Reading the interface between a minibinder and a GCN5-related N-acetyltransferase

The target is a GCN5-related N-acetyltransferase from Bacteroidota, or possibly one domain of it: MNFKLIETDRLLLKGLSTEDMTAIFERNLKPKIKILLGHRSDEDYEKEYHKYKNGYASYNRSFMLFLLVDKASDKIIGRCGLHNWNVDHRRAEIGYGMEDETYKKQGLMSEAVEAIIAYGFEQMNLNRIEALVAPQNAASLKLLEKNNFVWEGVLRNHYYISGTFEDSVMFSKLQEEYLKEKK

The starting design is a minibinder of 67 residues: PILSDAELEQVFEEMAIAYANGDYAAFDRLLDRALESSPDEEKVDKAVESIAEKGGGYKALPLEFVQ

Modelled complex:
Amino acid sequence: MNFKLIETDRLLLKGLSTEDMTAIFERNLKPKIKILLGHRSDEDYEKEYHKYKNGYASYNRSFMLFLLVDKASDKIIGRCGLHNWNVDHRRAEIGYGMEDETYKKQGLMSEAVEAIIAYGFEQMNLNRIEALVAPQNAASLKLLEKNNFVWEGVLRNHYYISGTFEDSVMFSKLQEEYLKEKK
Amino acid sequence: PILSDAELEQVFEEMAIAYANGDYAAFDRLLDRALESSPDEEKVDKAVESIAEKGGGYKALPLEFVQ
Repeated sequence: MNFKLIETDRLLLKGLSTEDMTAIFERNLKPKIKILLGHRSDEDYEKEYHKYKNGYASYNRSFMLFLLVDKASDKIIGRCGLHNWNVDHRRAEIGYGMEDETYKKQGLMSEAVEAIIAYGFEQMNLNRIEALVAPQNAASLKLLEKNNFVWEGVLRNHYYISGTFEDSVMFSKLQEEYLKEKK
Repeated sequence: PILSDAELEQVFEEMAIAYANGDYAAFDRLLDRALESSPDEEKVDKAVESIAEKGGGYKALPLEFVQ
């Protein structure tokens, strides 16, 4: 089986589909899964194992997860991906997170996000990529603005996190906008 | 076959050397051997955590080893 691989200047993005993630959990024991997926704690493992045990049903859609690997150190430093992928409507949601604090603020996540946007529009044939961002997440807001995402509105009480309801800001980017930028 | 504690510790030492040298194919084979040969998965888990920490962080194994 050939995993999807995307190379950028400083990163190697190792792509894992829903099927790939299922196979990893079906074929391997915890110690190997933790190192393959970059789990830094038993807590990280248990959270992802729980998603697997539930058959990834909580997503209701396909996904493509990318492990961000720093080429200089071979470390898994974060994740980026396209989830809630509705094939019929040609849309997905982009999500991203830097897991290694020492790699923040070096443009690495922006580099990954740009590559994933291109992959979504060119390889997955998406028409629309959505992003949902907490209003106070200045770094994420700036990253979406840099990539010319369009603000669409506020989703009130969108997530229930740590005993509180939080708003999300909705942004989107369309395939035609992406293609005009490529010219 | 089940390995003695001493034999398993030797496997862990070889795993650490392989990881430090970037020989991830050898590391993967040794990890599989340890998992197949030990009734104590938690002991193997702790050994892997220690190796990864001492080896400069959690380096990515080639995903092609997961078939």

The site has two parts. On a helical stretch of the target, P31 and I35 offer nonpolar surface among the positively charged K30, K32 and K34, and the binder covers this with its second and third helices. The binder's C-terminal loop, or tail, pairs with the backbone of target D74 and I76, then continues toward target F3 and K14. All structures and outcomes here are computed predictions, and no binding has been measured.

Step 1 makes the replacements V48I and P62L in the starting design, our initial running best. Predicted binding by this variant trails that of the running best. Binder V48, in the third helix, rests against target I35, while P62 in the tail only grazes target K14 and L36. Extra bulk or the loss of proline's stiffness could be responsible, but the variant cannot be placed reliably on the target, so its contacts are unknown.

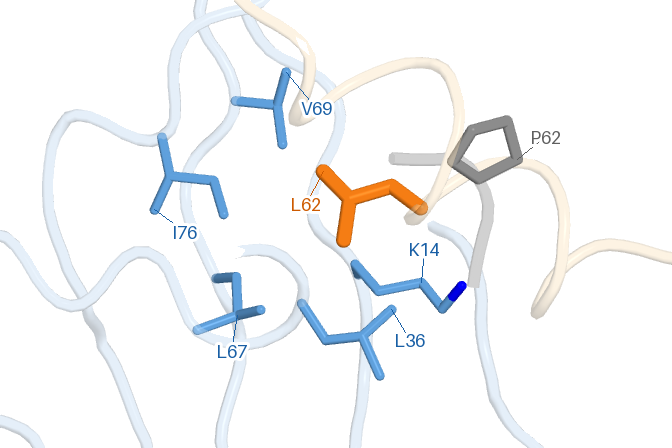
P62L is shown with target K14, L36, V69 and I76, with the old side chain in gray, the new one in orange and target residues in blue. In every panel, a dashed line is a polar contact in that particular model; a bond that most other predictions lack is treated as absent in the text.

Step 2 combines F27Q, D28N, E41D and E49Q. Within the binder, these changes decrease its predicted affinity for the target. Binder D28 and E49 originally form salt bridges with target K32 and K34, respectively, while F27 touches target I35 and E41 hydrogen-bonds to the backbone of target K30. No dependable pose emerges. Neutral amides cannot form salt bridges, which may account for part of the loss.

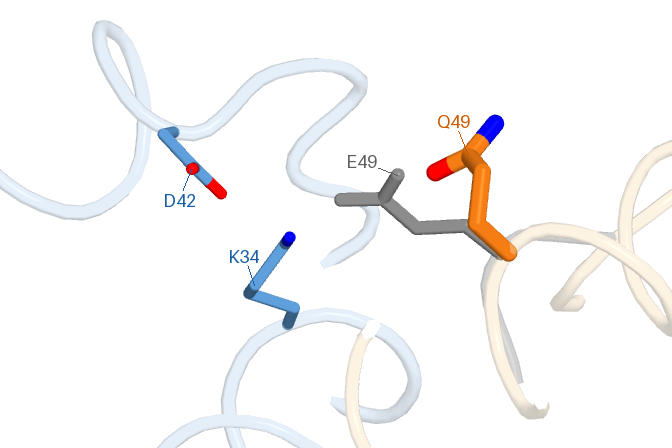
E49Q is overlaid on the earlier pose with target K34 and D42.

Step 3 tries E41Q and Y58K. Modelled binding of the target deteriorates. Binder E41 lies against target P31, and Y58 leans on target R40 while pairing its backbone with target I76. A lysine beside that arginine might be repelled, although the variant's placement is too uncertain to show it.

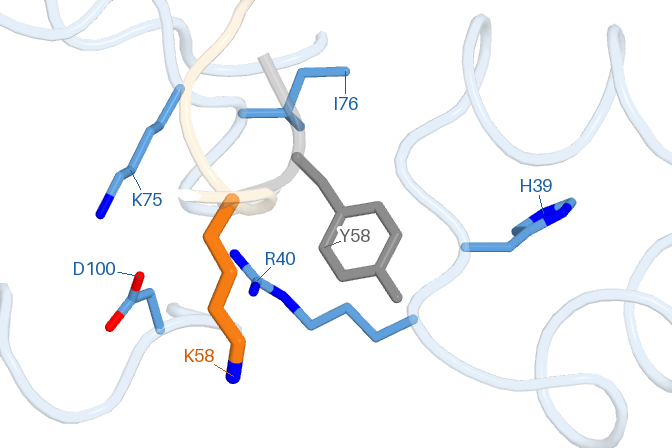
Y58K is overlaid on the earlier pose with target H39, R40, K75 and I76.

Step 4 introduces L35K and E49A. The binder bearing them is predicted to engage the target less tightly than the running best does. Binder L35, in the second helix, covers target L29 and P31, a nonpolar patch that probably suits lysine poorly. Alanine also cannot keep the salt bridge from binder E49 to target K34. The new contacts are unresolved, and either replacement could be at fault.

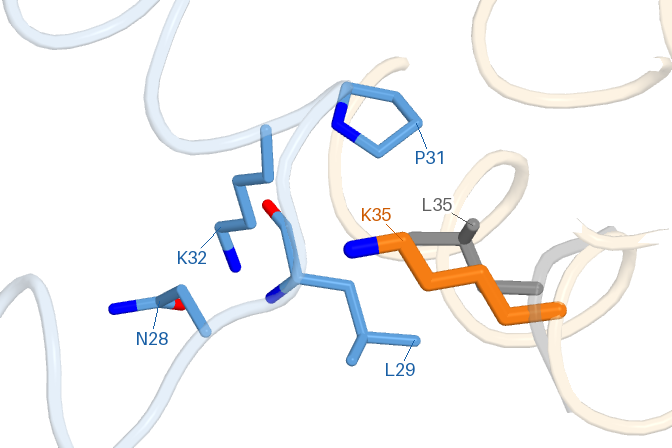
L35K is overlaid on the earlier pose with target L29, P31 and K32.

Step 5 brings Y24H, F27L, E64A and F65T. Where these are made, computed affinity slips. Binder Y24, E64 and F65 only brush target D74, F3 and K32, respectively, whereas F27 sits against target I35. Losing that ring is a plausible cause, but with several replacements and no trustworthy pose it remains a guess.

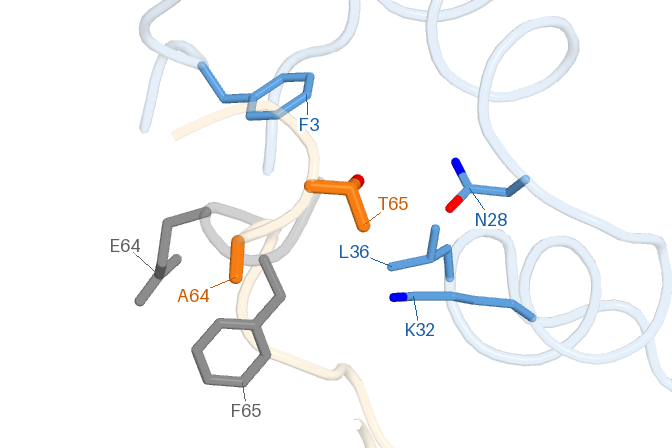
F65T and E64A are shown with target F3, N28, K32 and L36.

Step 6 makes A52Q and Q67N, still on the starting design. Predicted binding surpasses that of the running best, and both are carried forward. In the third helix, binder A52 scarcely reaches target I35, but the longer glutamine lies against it. At the tail's tip, Q67 has a backbone hydrogen bond to target R27, whereas N67 rests on that arginine and hydrogen-bonds to target N28. Elsewhere, binder Y24 gains a hydrogen bond to target D74, and binder Y19 eases off target I35. Either replacement could supply the gain.

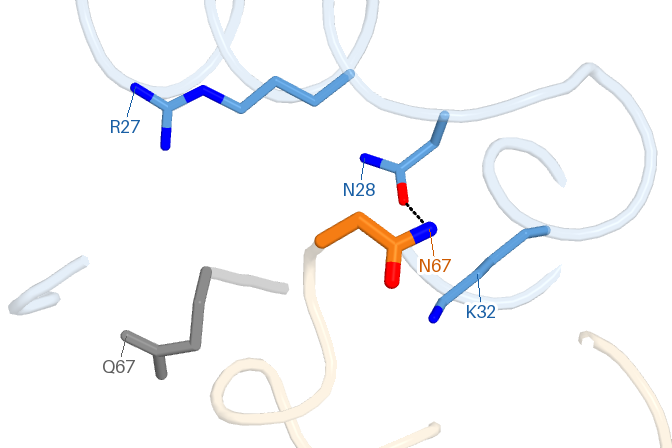
Q67N is shown in the new pose with target R27, N28 and K32.

Step 7 pairs L31Y with Y58W. These changes greatly decrease the binder's predicted affinity. Binder L31 and Y58 lie along target K32 and R40, respectively, a reminder that long charged side chains also offer packing surface. Both replacements add bulk and may crowd those contacts, though there is no reliable pose to confirm this.

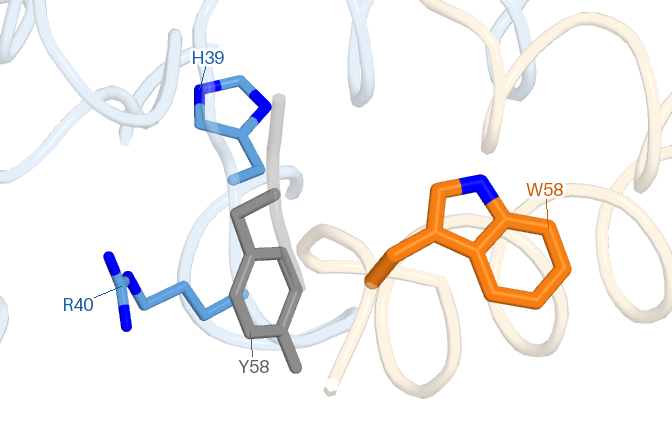
Y58W is overlaid on the earlier pose with target H39 and R40.

Step 8 applies L35F, D45N, Q52N and L63M. Modelled binding deteriorates sharply. In the running best, binder L35 covers target L29 and P31, D45 forms a salt bridge with target K34, Q52 reaches target I35, and L63 touches target F3, K14 and L16. The variant removes a charge and reshapes the other side chains, and its uncertain placement leaves these effects inseparable.

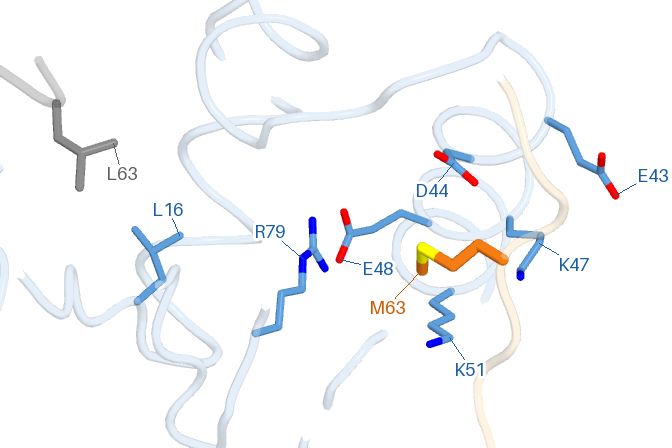
L63M is overlaid on the earlier pose with target L16, K47, E48, K51 and R79.

Step 9 places A60E and V66I in the tail. This binder is expected to engage the target far less tightly than the running best does. Binder A60 tucks its methyl group against target V69 and I76 while its backbone pairs with target D74, and V66 touches target M1, I24 and L36. Glutamate seems a poor match for a nonpolar spot beside an aspartate, but no clear pose results, and V66I may contribute.

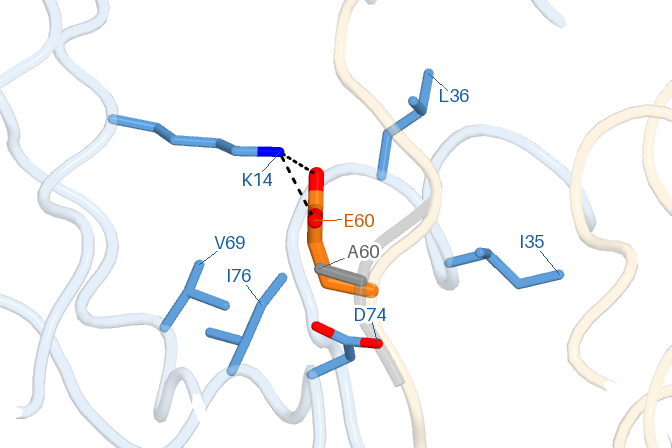
A60E is shown with target K14, V69, D74 and I76.

Step 10 makes Y24M, D28F, L35E and Y58P. Computed affinity falls steeply. The new side chains cannot keep binder Y24's hydrogen bond to target D74 or binder D28's salt bridge to target K32. A charge also replaces the leucine facing target L29 and P31, and the aromatic ring on target R40 disappears. Without a dependable pose, none can be singled out.

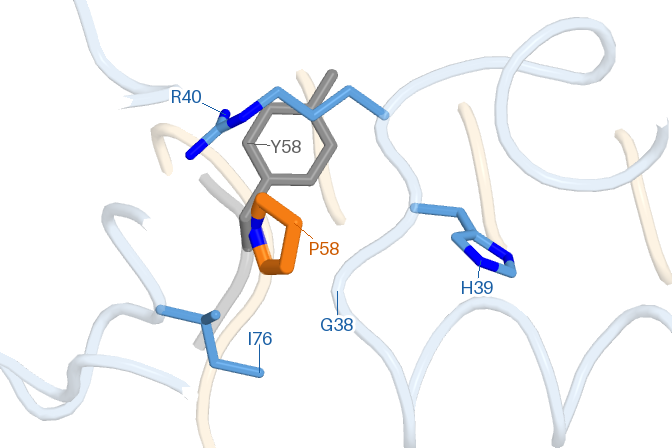
Y58P is shown with target G38, H39, R40 and I76.

Step 11 tries G22R. Predicted binding far surpasses that of the running best, and the replacement is kept. Binder G22, in the loop between the first two helices, has no lasting contact with the target. Arginine reaches across to hydrogen-bond with the backbone of target A72, lie against target S73 and D74, and form a salt bridge with that aspartate. Binder L61 also gains contact with target K32. Here the credit belongs to a single replacement, probably because its length and charge give the loop an anchor.

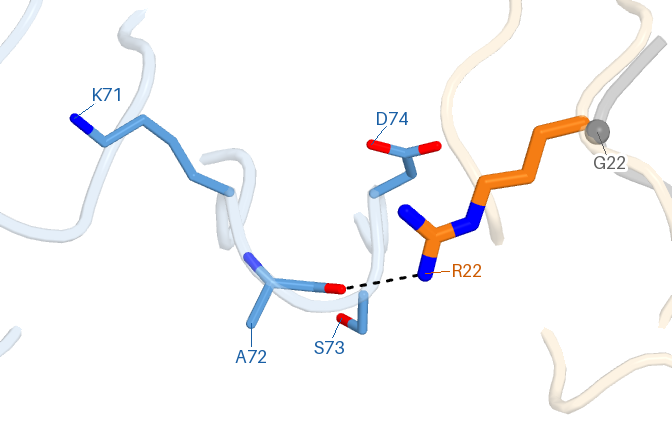
G22R is shown with target K71, A72, S73 and D74.

Step 12 combines Y19V, L35I, E41M and L63F. These changes strongly decrease predicted affinity. Binder L35 and E41 both touch target P31, but their replacements touch only target L29. Binder F63 holds none of leucine's contacts with target F3, K14 and L16, and V19 loses a faint contact with target I35. Binder L61 and F65 also lose contacts with target K32. Together these losses suggest that both the helices and the tail fit less well.

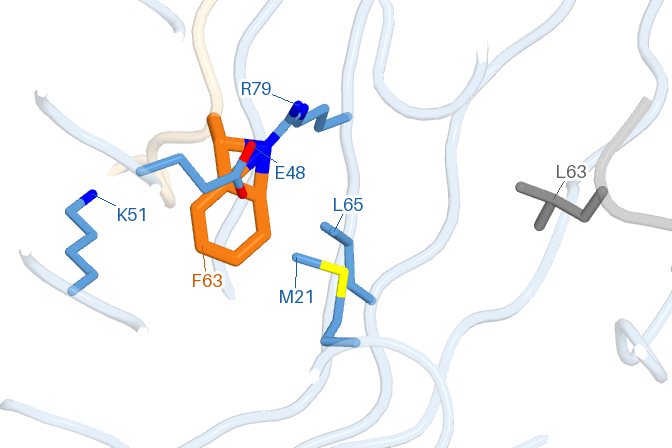
L63F is shown in the new pose with target M21, E48, K51, L65 and R79.

Step 13 introduces V44I, D45S, E49D and Y58P. Modelled binding improves, and all four join the running best. Binder I44 stays on target P31, and D49 keeps the salt bridge to target K34. Binder D45 also bridges to that lysine but sits near the like charge of target D42. Serine hydrogen-bonds to both, plausibly easing repulsion. Binder P58 keeps the contact with target R40 and the backbone pairing with target I76, and adds target G38. Among other shifts, binder L61 gains a backbone hydrogen bond to target K14 but loses some packing. Y58P also appears in step 10, so a losing group need not condemn each member.

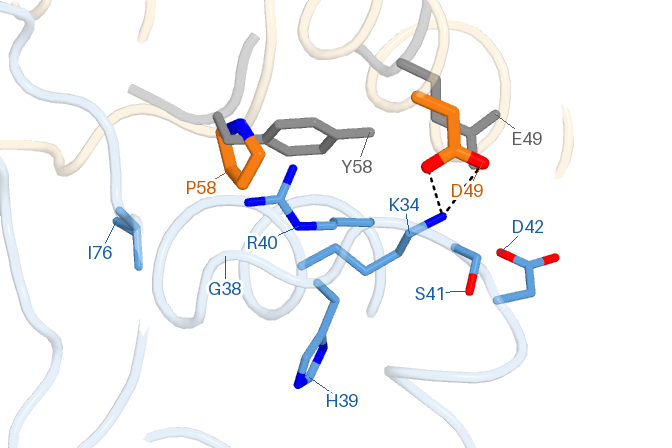
Y58P and E49D are shown with target K34, G38, R40, D42 and I76.

Step 14 makes S50R and L63D. The binder bearing them is predicted to engage the target more tightly than the running best does, so both stay. Binder position 50 makes no consistent target contact before or after. Binder L63 lies on target F3 and K14, and aspartate keeps the former contact while forming a salt bridge with the lysine. Binder K46 also gains a salt bridge to target D42, and V66 pairs its backbone with target M1. L63D looks the likelier contributor, though it is not tested alone.

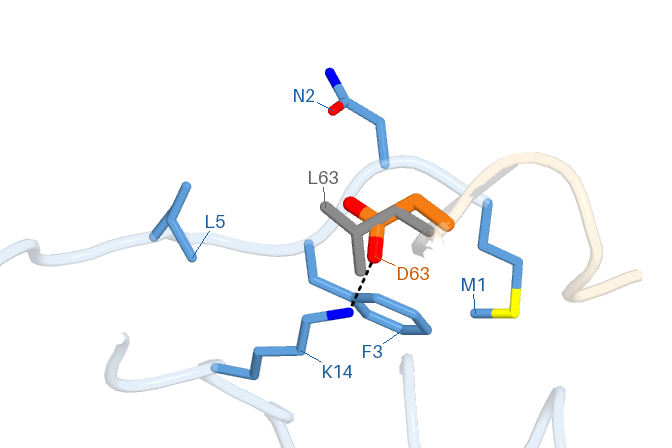
L63D is shown with target M1, F3, L5 and K14.

Step 15 tries V48L and L61Q. Where these are made, expected affinity drops sharply, and the running best stands. Binder V48 and L61 both touch target I35, and L61 also covers target L36. Enlarging one and making the other polar may spoil this nonpolar cluster, but the variant has no reliable placement.

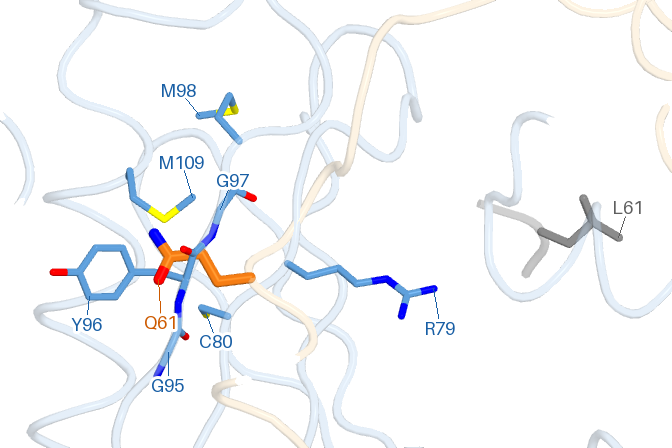
L61Q is overlaid on the earlier pose with target R79, C80, Y96 and M98.

The best design overall comes from step 14 and is predicted to bind far better than the start. It carries G22R, V44I, D45S, E49D, S50R, A52Q, Y58P, L63D and Q67N: PILSDAELEQVFEEMAIAYANRDYAAFDRLLDRALESSPDEEKISKAVDRIQEKGGGPKALPDEFVN

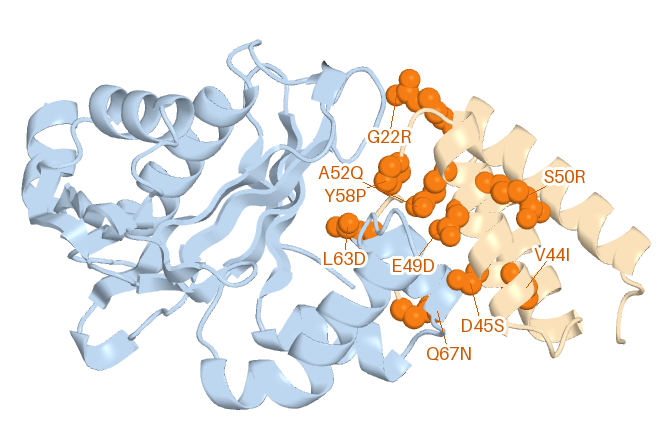
The final complex is shown with the target in pale blue, the binder in pale orange and side chains that differ from the start as orange spheres.

The predictions favor a binder that covers the target's nonpolar patches closely: L35 and I44 on target P31, F27, V48, Q52 and L61 around target I35, and a small A60 against target V69 and I76. Around these they favor complementary charges, most clearly R22 beside target D74, along with D28, D49 and D63 facing target K32, K34 and K14, respectively. A small neutral hydrogen-bonding residue appears to suit binder position 45, between target K34 and D42. The tail does best with its backbone pairing to target D74, I76 and M1 intact, and position 58 need not be aromatic.

The predictions disfavor designs that put charge at binder position 35 or 60, make 61 polar, enlarge 31 or 48, or remove the acids at 28 and 49. These warnings all come from grouped replacements, so each is less certain than the case for arginine at 22.